Q: The target is an alpha/beta hydrolase domain-containing protein from an unclassified Gordonia, possibly just one domain: MGRARFTALPPVSQHTLVGALPGPDLAAAGYTVGEYTAAGTATGRTPDGPAEPAGFATRLLVRRPAEAAAFNGTVVVEWLNVSSGNDAAPEYTYLADELVRSGYAWAGVSAQYAGVHGGGGSVDVGLEANGLVGSKPDRYGSLRHPGDAYCYDLFGAVGAALADPADDSDHPLAGLPVTQILAVGESQSAMAMTTYVNRFAAGHGVFDGYLIHSRARSELP

The starting design is a 64-residue minibinder: MEKEVEVFIKKKKNTLEIKIENGDGYVEIYAPYGGYEVVKHLIIYLIMTALDVKSEDLKFYFEE

Structure prediction before any mutation:
């Protein structure tokens, strides 16, 4: 499992997320926000075993304390949900007030193909399943997801890079002393993370804990 | 309503299974058993937010 590299995207007033509720006022809480490409090489997994390595470039959202003194040492990494055919952040929606109150950093990873390239939604929320590339091709046209056989190794590679800012001023978590990294996910993301825990987590050694959240008969905000 | 919300916690091999039922729906939370202390505060806040309840309204039952 490799380690992703991050490149900042130009600032925007609103990031691309389905049902992106405003949450707490991040600027008032001393938080900064950023959007990045996360690029690297991932090893694929099929029912018949490993697939050949492939390059990836996906999207990362980061919401963090601006100052290290306000940071509690823990990064919460969400496997963004794609049940609608587009990225959503249900765990951030549930947790945001506590994340900000207690000084967590949050990172949202477009781990699945449908979030980047569209299609494949299992829940109709009245939106087209265009993904990032289809929604804003001028901003996201350089993203390339090699397919969902690669999503587990991709997620681990992004997590490994987030866990170690290494005084890199261009790193999304630059200046923060990261001591713990958690993975979170809901519904379809919970199913993917169950697979990750069962088959990849021990070999990767990235995350210190997991919050796998299944929810029936619930709708996204 | 002042009725307690019942939270059932079941130990599994390497995880805790937490189930909450409310009307026609429910919330399931799975946390690695070895990582519970790391995530427990987030689990409580997730339950409070998902069900719109206060922490004092929660009653925990451990099944094993």
């Amino acid at each position: 499992m490799g380690r992703a590299r991050f490149t900042a995207l130009p600032p925007v007033s609103q990031h691309t997320l389905v049902g992106a509720l405003p949450g707490p006022d991040l600027a008032a809480a001393g938080y900064t926000v950023g959007e990045y490409t996360a690029a690297g090489t991932a090893t694929g997994r099929t029912p018949d075993g490993p697939a050949e390595p492939a390059g990836f470039a996906t999207r990362l959202l980061v919401r963090r304390p601006a100052e290290a003194a306000a940071f509690n040492g823990t990064v919460v990494v969400e496997w963004l949900n794609v049940s609608s055919g587009n990225d959503a952040a249900p765990e951030y929606t549930y947790l945001a007030d506590e994340l900000v109150r207690s000084g967590y950093a949050w990172a949202g990873v477009s781990a699945q193909y449908a979030g980047v390239h569209g299609g494949g939604g299992s829940v109709d929320v009245g939106l087209e399943a265009n993904g990032l590339v289809g929604s804003k091709p001028d901003r996201y046209g350089s993203l390339r997801h090699p397919g969902d056989a690669y999503c587990y190794d991709l997620f681990g590679a992004v997590g490994a890079a987030l866990a170690d800012p290494a005084d890199d001023s261009d790193h999304p978590l630059a200046g923060l002393p990261v001591t713990q990294i958690l993975a979170v996910g809901e519904s379809q993301s919970a199913m993917a993370m169950t697979t990750y825990v069962n088959r990849f987590a021990a070999g990767h050694g990235v995350f210190d804990g997991y919050l796998i959240h299944s929810r029936a008969r619930s709708e996204l905000p | 309503m002042e009725k307690e919300v019942e939270v059932f916690i079941k130990k599994k091999k390497n995880t805790l299974e937490i189930k909450i039922e409310n009307g026609d729906g429910y919330v399931e939370i799975y946390a690695p058993y070895g990582g519970y202390e790391v995530v427990k505060h987030l689990i409580i806040y997730l339950i409070m937010t998902a069900l719109d309840v206060k922490s004092e309204d929660l009653k925990f039952y451990f099944e094993e």

How does it sit on the target?

A: It has no placement that can be trusted. All structures and outcomes here are computed predictions, with no binding measured.

Q: What happens with G35L and Y45H, in the binder's helix, where the old residues have no reliable contacts?

A: This mutant comes out ahead in the prediction and becomes the running best. L35 rests against target Q180 and D208, and H45 against target L95 and E98. These contacts may anchor the helix, though neither swap can be credited alone.

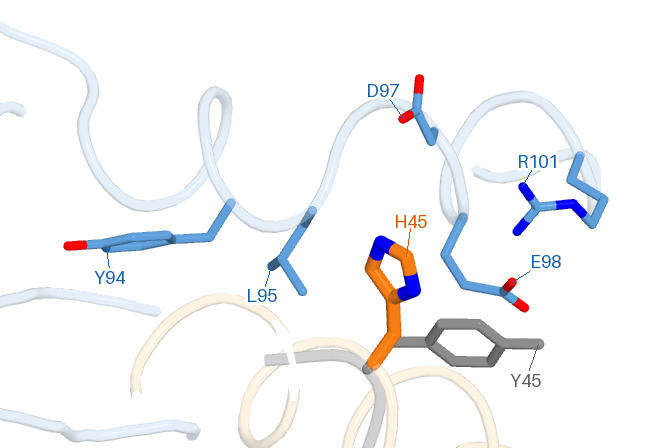
Y45H near target Y94, L95 and E98, with the old side chain gray, the new one orange and target residues blue. Here and below, any dashes link polar atoms that lie close in one sampled model; the text follows the consensus of the predictions, so the two can differ.

Q: And I43M with H45N? Helix residue I43 grazes target L211, while H45 meets L95 and E98.

A: The pair comes out behind and is dropped. The binder loses its defined placement, perhaps because asparagine cannot replace the histidine ring's packing, though M43 may contribute.

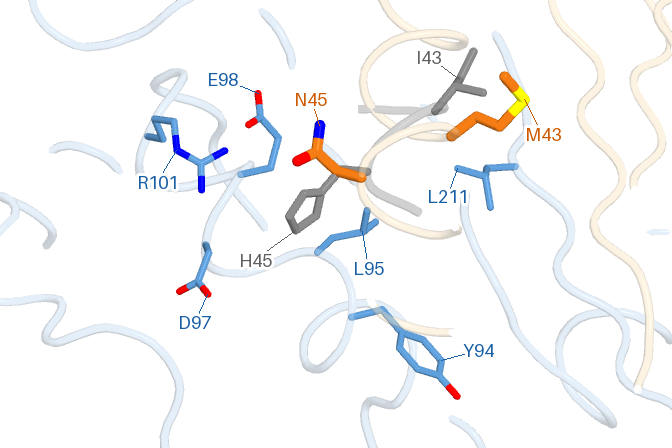
H45N and I43M with target L95, E98 and L211.

Q: What about D24S and Y26Q? Loop residue D24 brushes target R215 and A216. Y26, on the binder's third strand, pairs backbones with target S214 and lies against S214, A216 and R217.

A: The prediction puts them about level, so the running best stays. S24 has no lasting contact and Q26 only touches S214, suggesting that the tyrosine adds little.

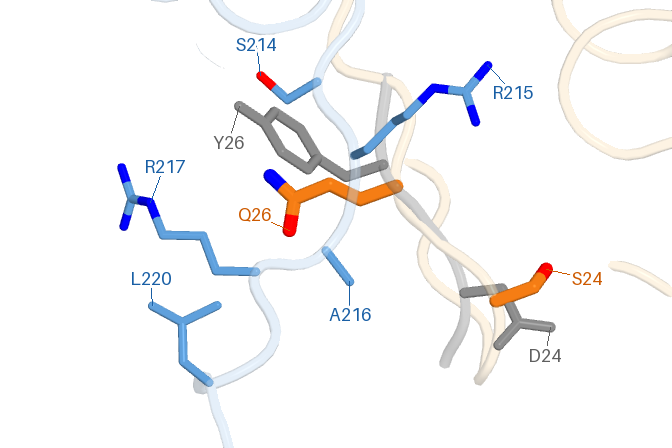
Y26Q and D24S beside target S214, R215, A216 and R217.

Q: How do Y30F and L42V fare? Strand residue Y30 pairs backbones with target Y210 and touches I212; helix residue L42 nestles among target L95, E98, L99 and Y104.

A: They come out behind and are left out. No dependable placement remains. Valine may be too short for that largely hydrophobic patch, but the loss of Y30's hydroxyl could also matter.

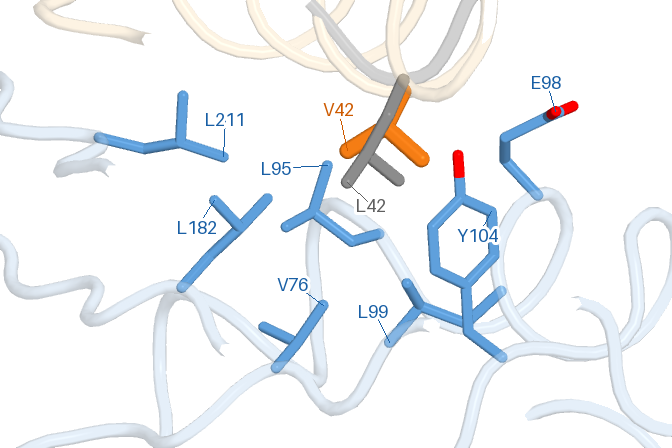
L42V among target L95, E98, L99 and Y104.

Q: What of Y26W with T49M? Y26 lies along target S214, A216 and R217, and helix residue T49 touches target Y94 and hydrogen-bonds to its backbone.

A: In the prediction this mutant comes out far ahead, and both swaps carry forward. W26 keeps the S214 backbone bond and fits against target A190, I212, H213 and S214. M49 touches Y94 and makes a backbone hydrogen bond to target R215. Binder A50 gains target H213, while Y30, L35 and V39 lose some packing. The broad indole plausibly buries more surface, though M49 may share the credit.

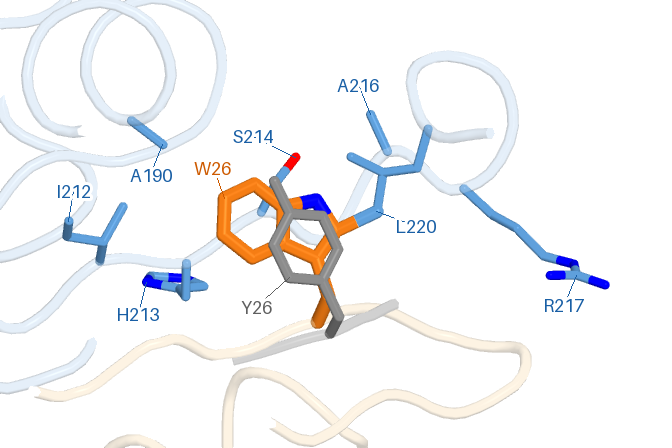
Y26W beside target A190, I212, H213 and S214.

Q: And G23V with I29K? Loop residue G23 has no persistent contact, and strand residue I29 leans on target L211.

A: That mutant comes out far behind and is discarded. Its placement becomes uncertain. A charge replacing a hydrophobic contact could explain this, as could a loop that needs glycine's flexibility.

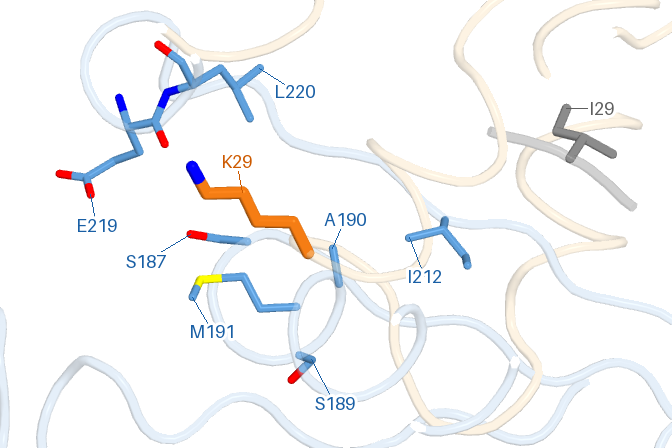
I29K, overlaid on the earlier design's pose, with target S187, A190, M191 and I212.

Q: What do E28K and L42M do? Strand residue E28 pairs backbones with target I212, and L42 now touches target L95, E98, L99, Y104 and L211.

A: They land far behind the running best, which stands. K28 keeps the backbone bond; M42 gains target V76 but loses E98 and L99. Leucine's branched shape may fit better, or the charge reversal may be costly.

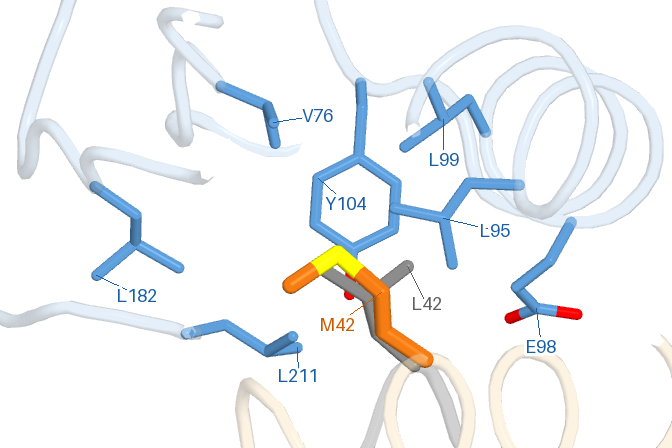
L42M among target V76, L95, E98, L99 and Y104.

Q: How about D24Y and W26N? D24 skims target R215, while W26 covers A190 and I212 through S214.

A: Far behind is where the prediction puts them, so neither stays. Y24 finds no stable partner, and N26 retains only the backbone bond. Losing the indole's packing is the likely cost.

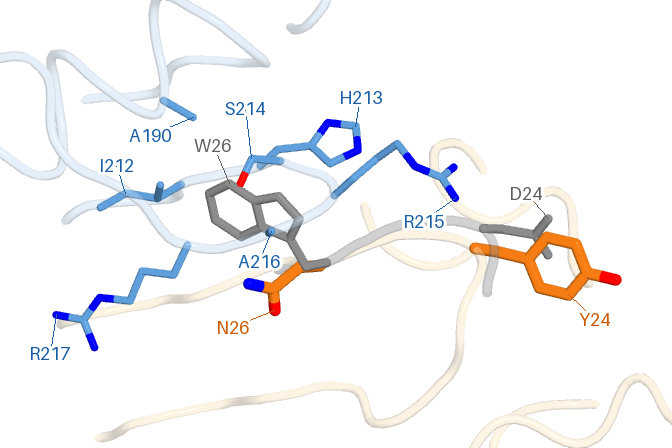
W26N and D24Y near target A190, I212, H213, S214 and R215.

Q: And the strand swaps Y30E and A31V? Y30 rests on target Y210 and pairs with its backbone; A31 just reaches target G209.

A: The mutant comes out roughly even and is not adopted. E30 keeps the backbone bond, and V31 only brushes target L182, D208, G209 and L211. Backbone pairing seems to matter more here than the ring.

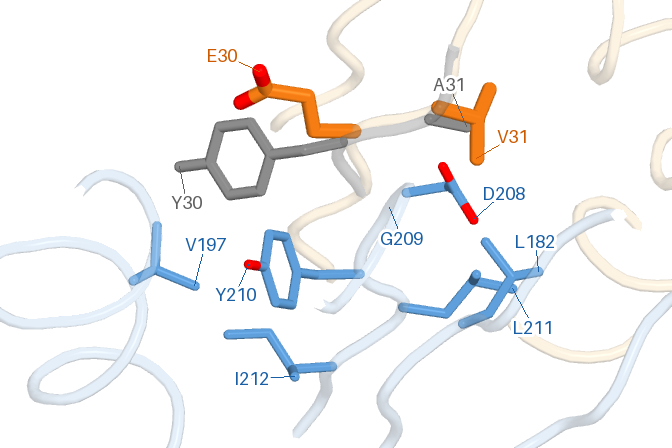
Y30E and A31V with target L182, G209, Y210 and L211.

Q: What about G23I and Y30V, replacing the contact-free glycine and that same tyrosine on target Y210?

A: These come out behind, leaving the running best unchanged. V30 preserves both Y210 interactions and I23 gains no lasting contact, but binder W26 loses target A190, among other losses. Replacing glycine may distort the loop, although that swap is not isolated.

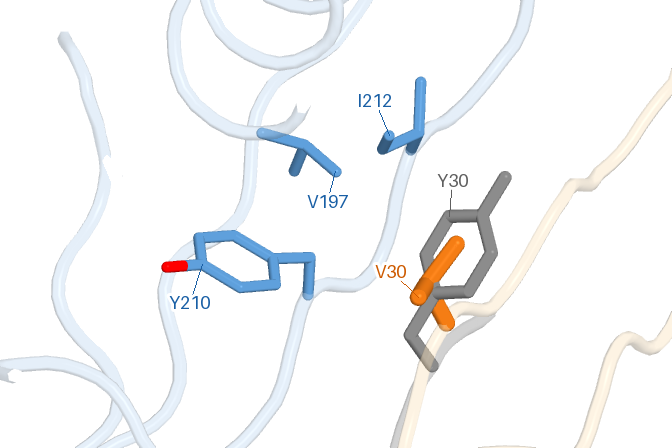
Y30V beside target V197, Y210 and I212.

Q: And F8V with H41A? F8, in the binder's first strand, has no regular target contact; helix residue H41 touches target E98.

A: The prediction is about level, and neither is kept. V8 stays out of the interface and A41 scarcely reaches E98, so both original rings appear dispensable.

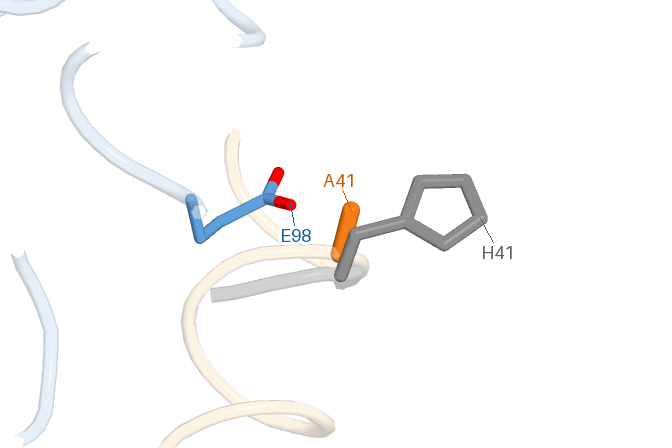
H41A beside target E98.

Q: What happens with I29M and L35N, where I29 contacts target L211 and L35 contacts target Q180?

A: The pair comes out far behind and is set aside. Both contacts persist, and N35 even adds a hydrogen bond to Q180, so the contacts don't explain it. Asparagine's poorer helix propensity is one possibility.

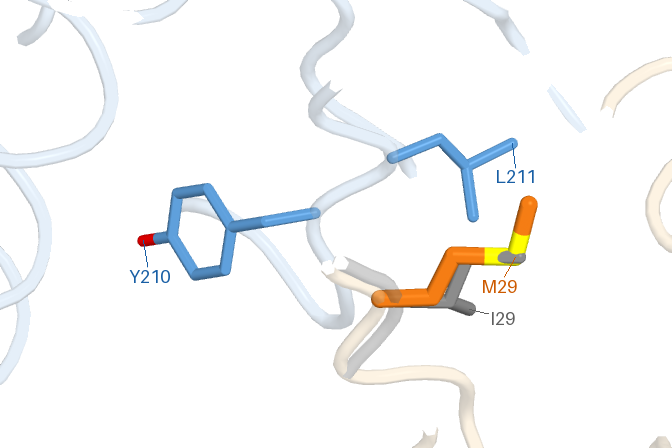
I29M beside target Y210 and L211.

Q: How about A50F and L51F in the helix? A50 touches target H213, while L51 has no consistent partner on the target.

A: This mutant comes out far ahead in the prediction and becomes the running best. F50 lies against target Y94, H213, S214 and R215, with a backbone hydrogen bond to R215. Binder E21 gains a salt bridge to target R217, and W26 adds R217 packing and a hydrogen bond to target A216's backbone. F50 probably fills space that alanine leaves open, though F51, still off the interface, could help indirectly.

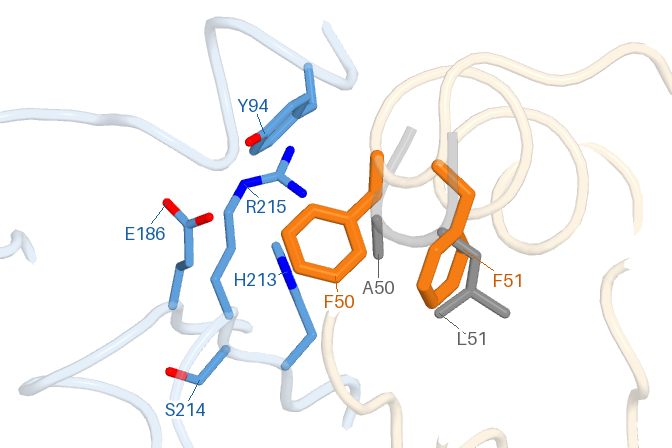
A50F and L51F with target Y94, E186, H213, S214 and R215.

Q: And D24G with Y36F? D24 lightly touches target R215, and helix residue Y36 makes no sustained contact.

A: They come out about even, so the running best holds. G24 makes a backbone hydrogen bond to R215 and F36 remains unengaged. Neither side chain seems important to the interface.

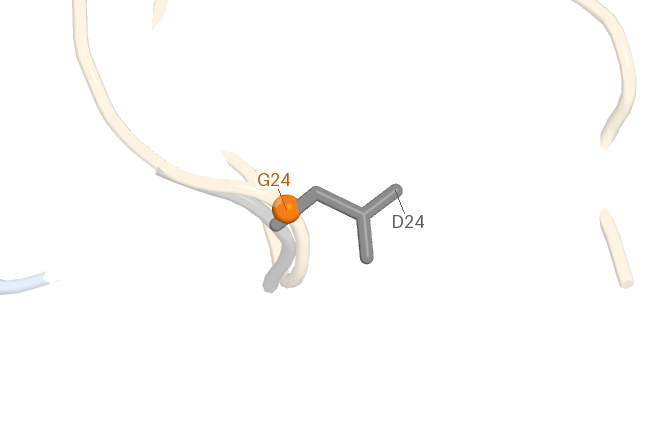
D24G, with no target residue near enough to draw.

Q: What of E28L and L35Y? E28 pairs backbones with target I212, and L35 sits against target Q180 and D208.

A: The prediction leaves this mutant far behind, and it is dropped. L28 adds packing with target I212 and P221, but Y35 loses D208, and binder E21 loses its salt bridge to R217. Tyrosine may be too bulky, or removing E28's charge may shift the strand.

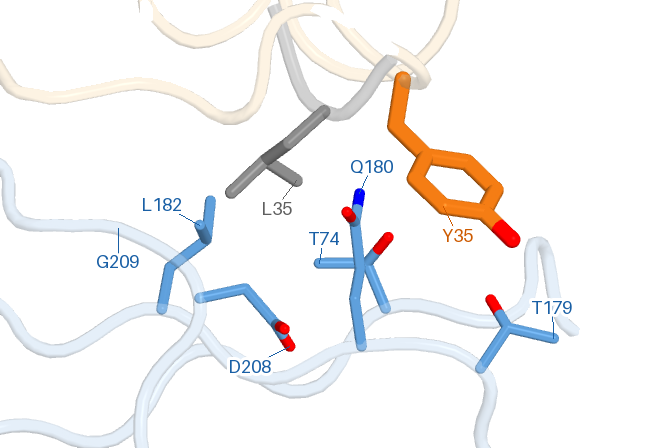
L35Y near target Q180, L182 and D208.

Q: And the helix swaps V39H and H41A? V39 rests on target Y104, and H41 now only grazes E98.

A: They come out far behind and are not retained. H39 contacts target T74, Y104 and L182 and hydrogen-bonds to Y104 and Q180, while A41 still grazes E98. However, binder L35 loses Q180, and V38 loses its backbone bond to Y104. Since H41A is tolerated alongside F8V, crowding by H39 is the likelier cause.

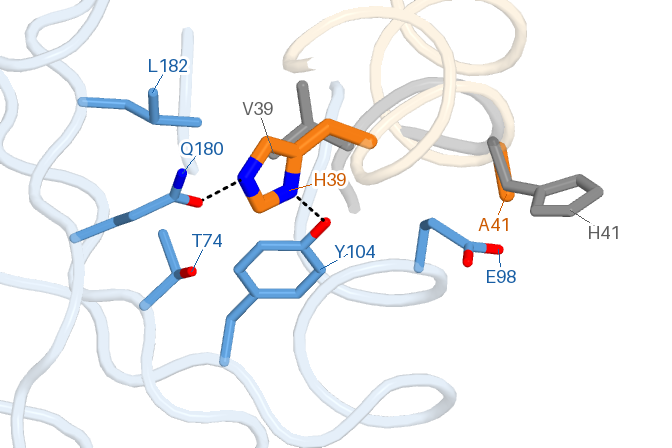
V39H and H41A with target T74, E98, Y104, Q180 and L182.

Q: Which design is best overall?

A: The one carrying Y26W, G35L, Y45H, T49M, A50F and L51F, which comes out far ahead of the start with a confidently predicted interface: MEKEVEVFIKKKKNTLEIKIENGDGWVEIYAPYGLYEVVKHLIIHLIMMFFDVKSEDLKFYFEE

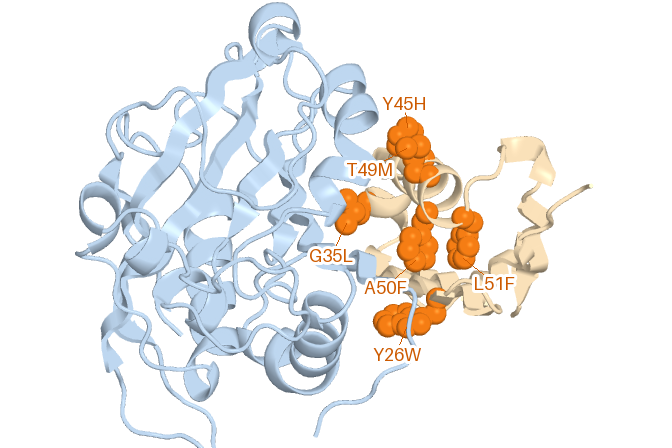
The whole final complex, with the target pale blue, the binder pale orange and side chains changed from the start as orange spheres.

Q: What does this target want from a binder?

A: The predictions favor a strand whose backbone at 26, 28 and 30 pairs with target S214, I212 and Y210, beside a closely packed helix. They favor large aromatics, W26 and F50, around target H213, with binder E21 reaching target R217. Along the helix, they favor leucine at 35 near target Q180, and L42, H45 and L46 around target L95.

Mutants that replace binder G23, E28, I29, L35 or L42, or enlarge V39, all come out behind, although paired swaps leave individual blame uncertain. Side chains at 8, 36 and 41 look more forgiving. Extra hydrogen bonds alone do not ensure better predicted binding, so avoid gaining them at the cost of well-fitting hydrophobic residues.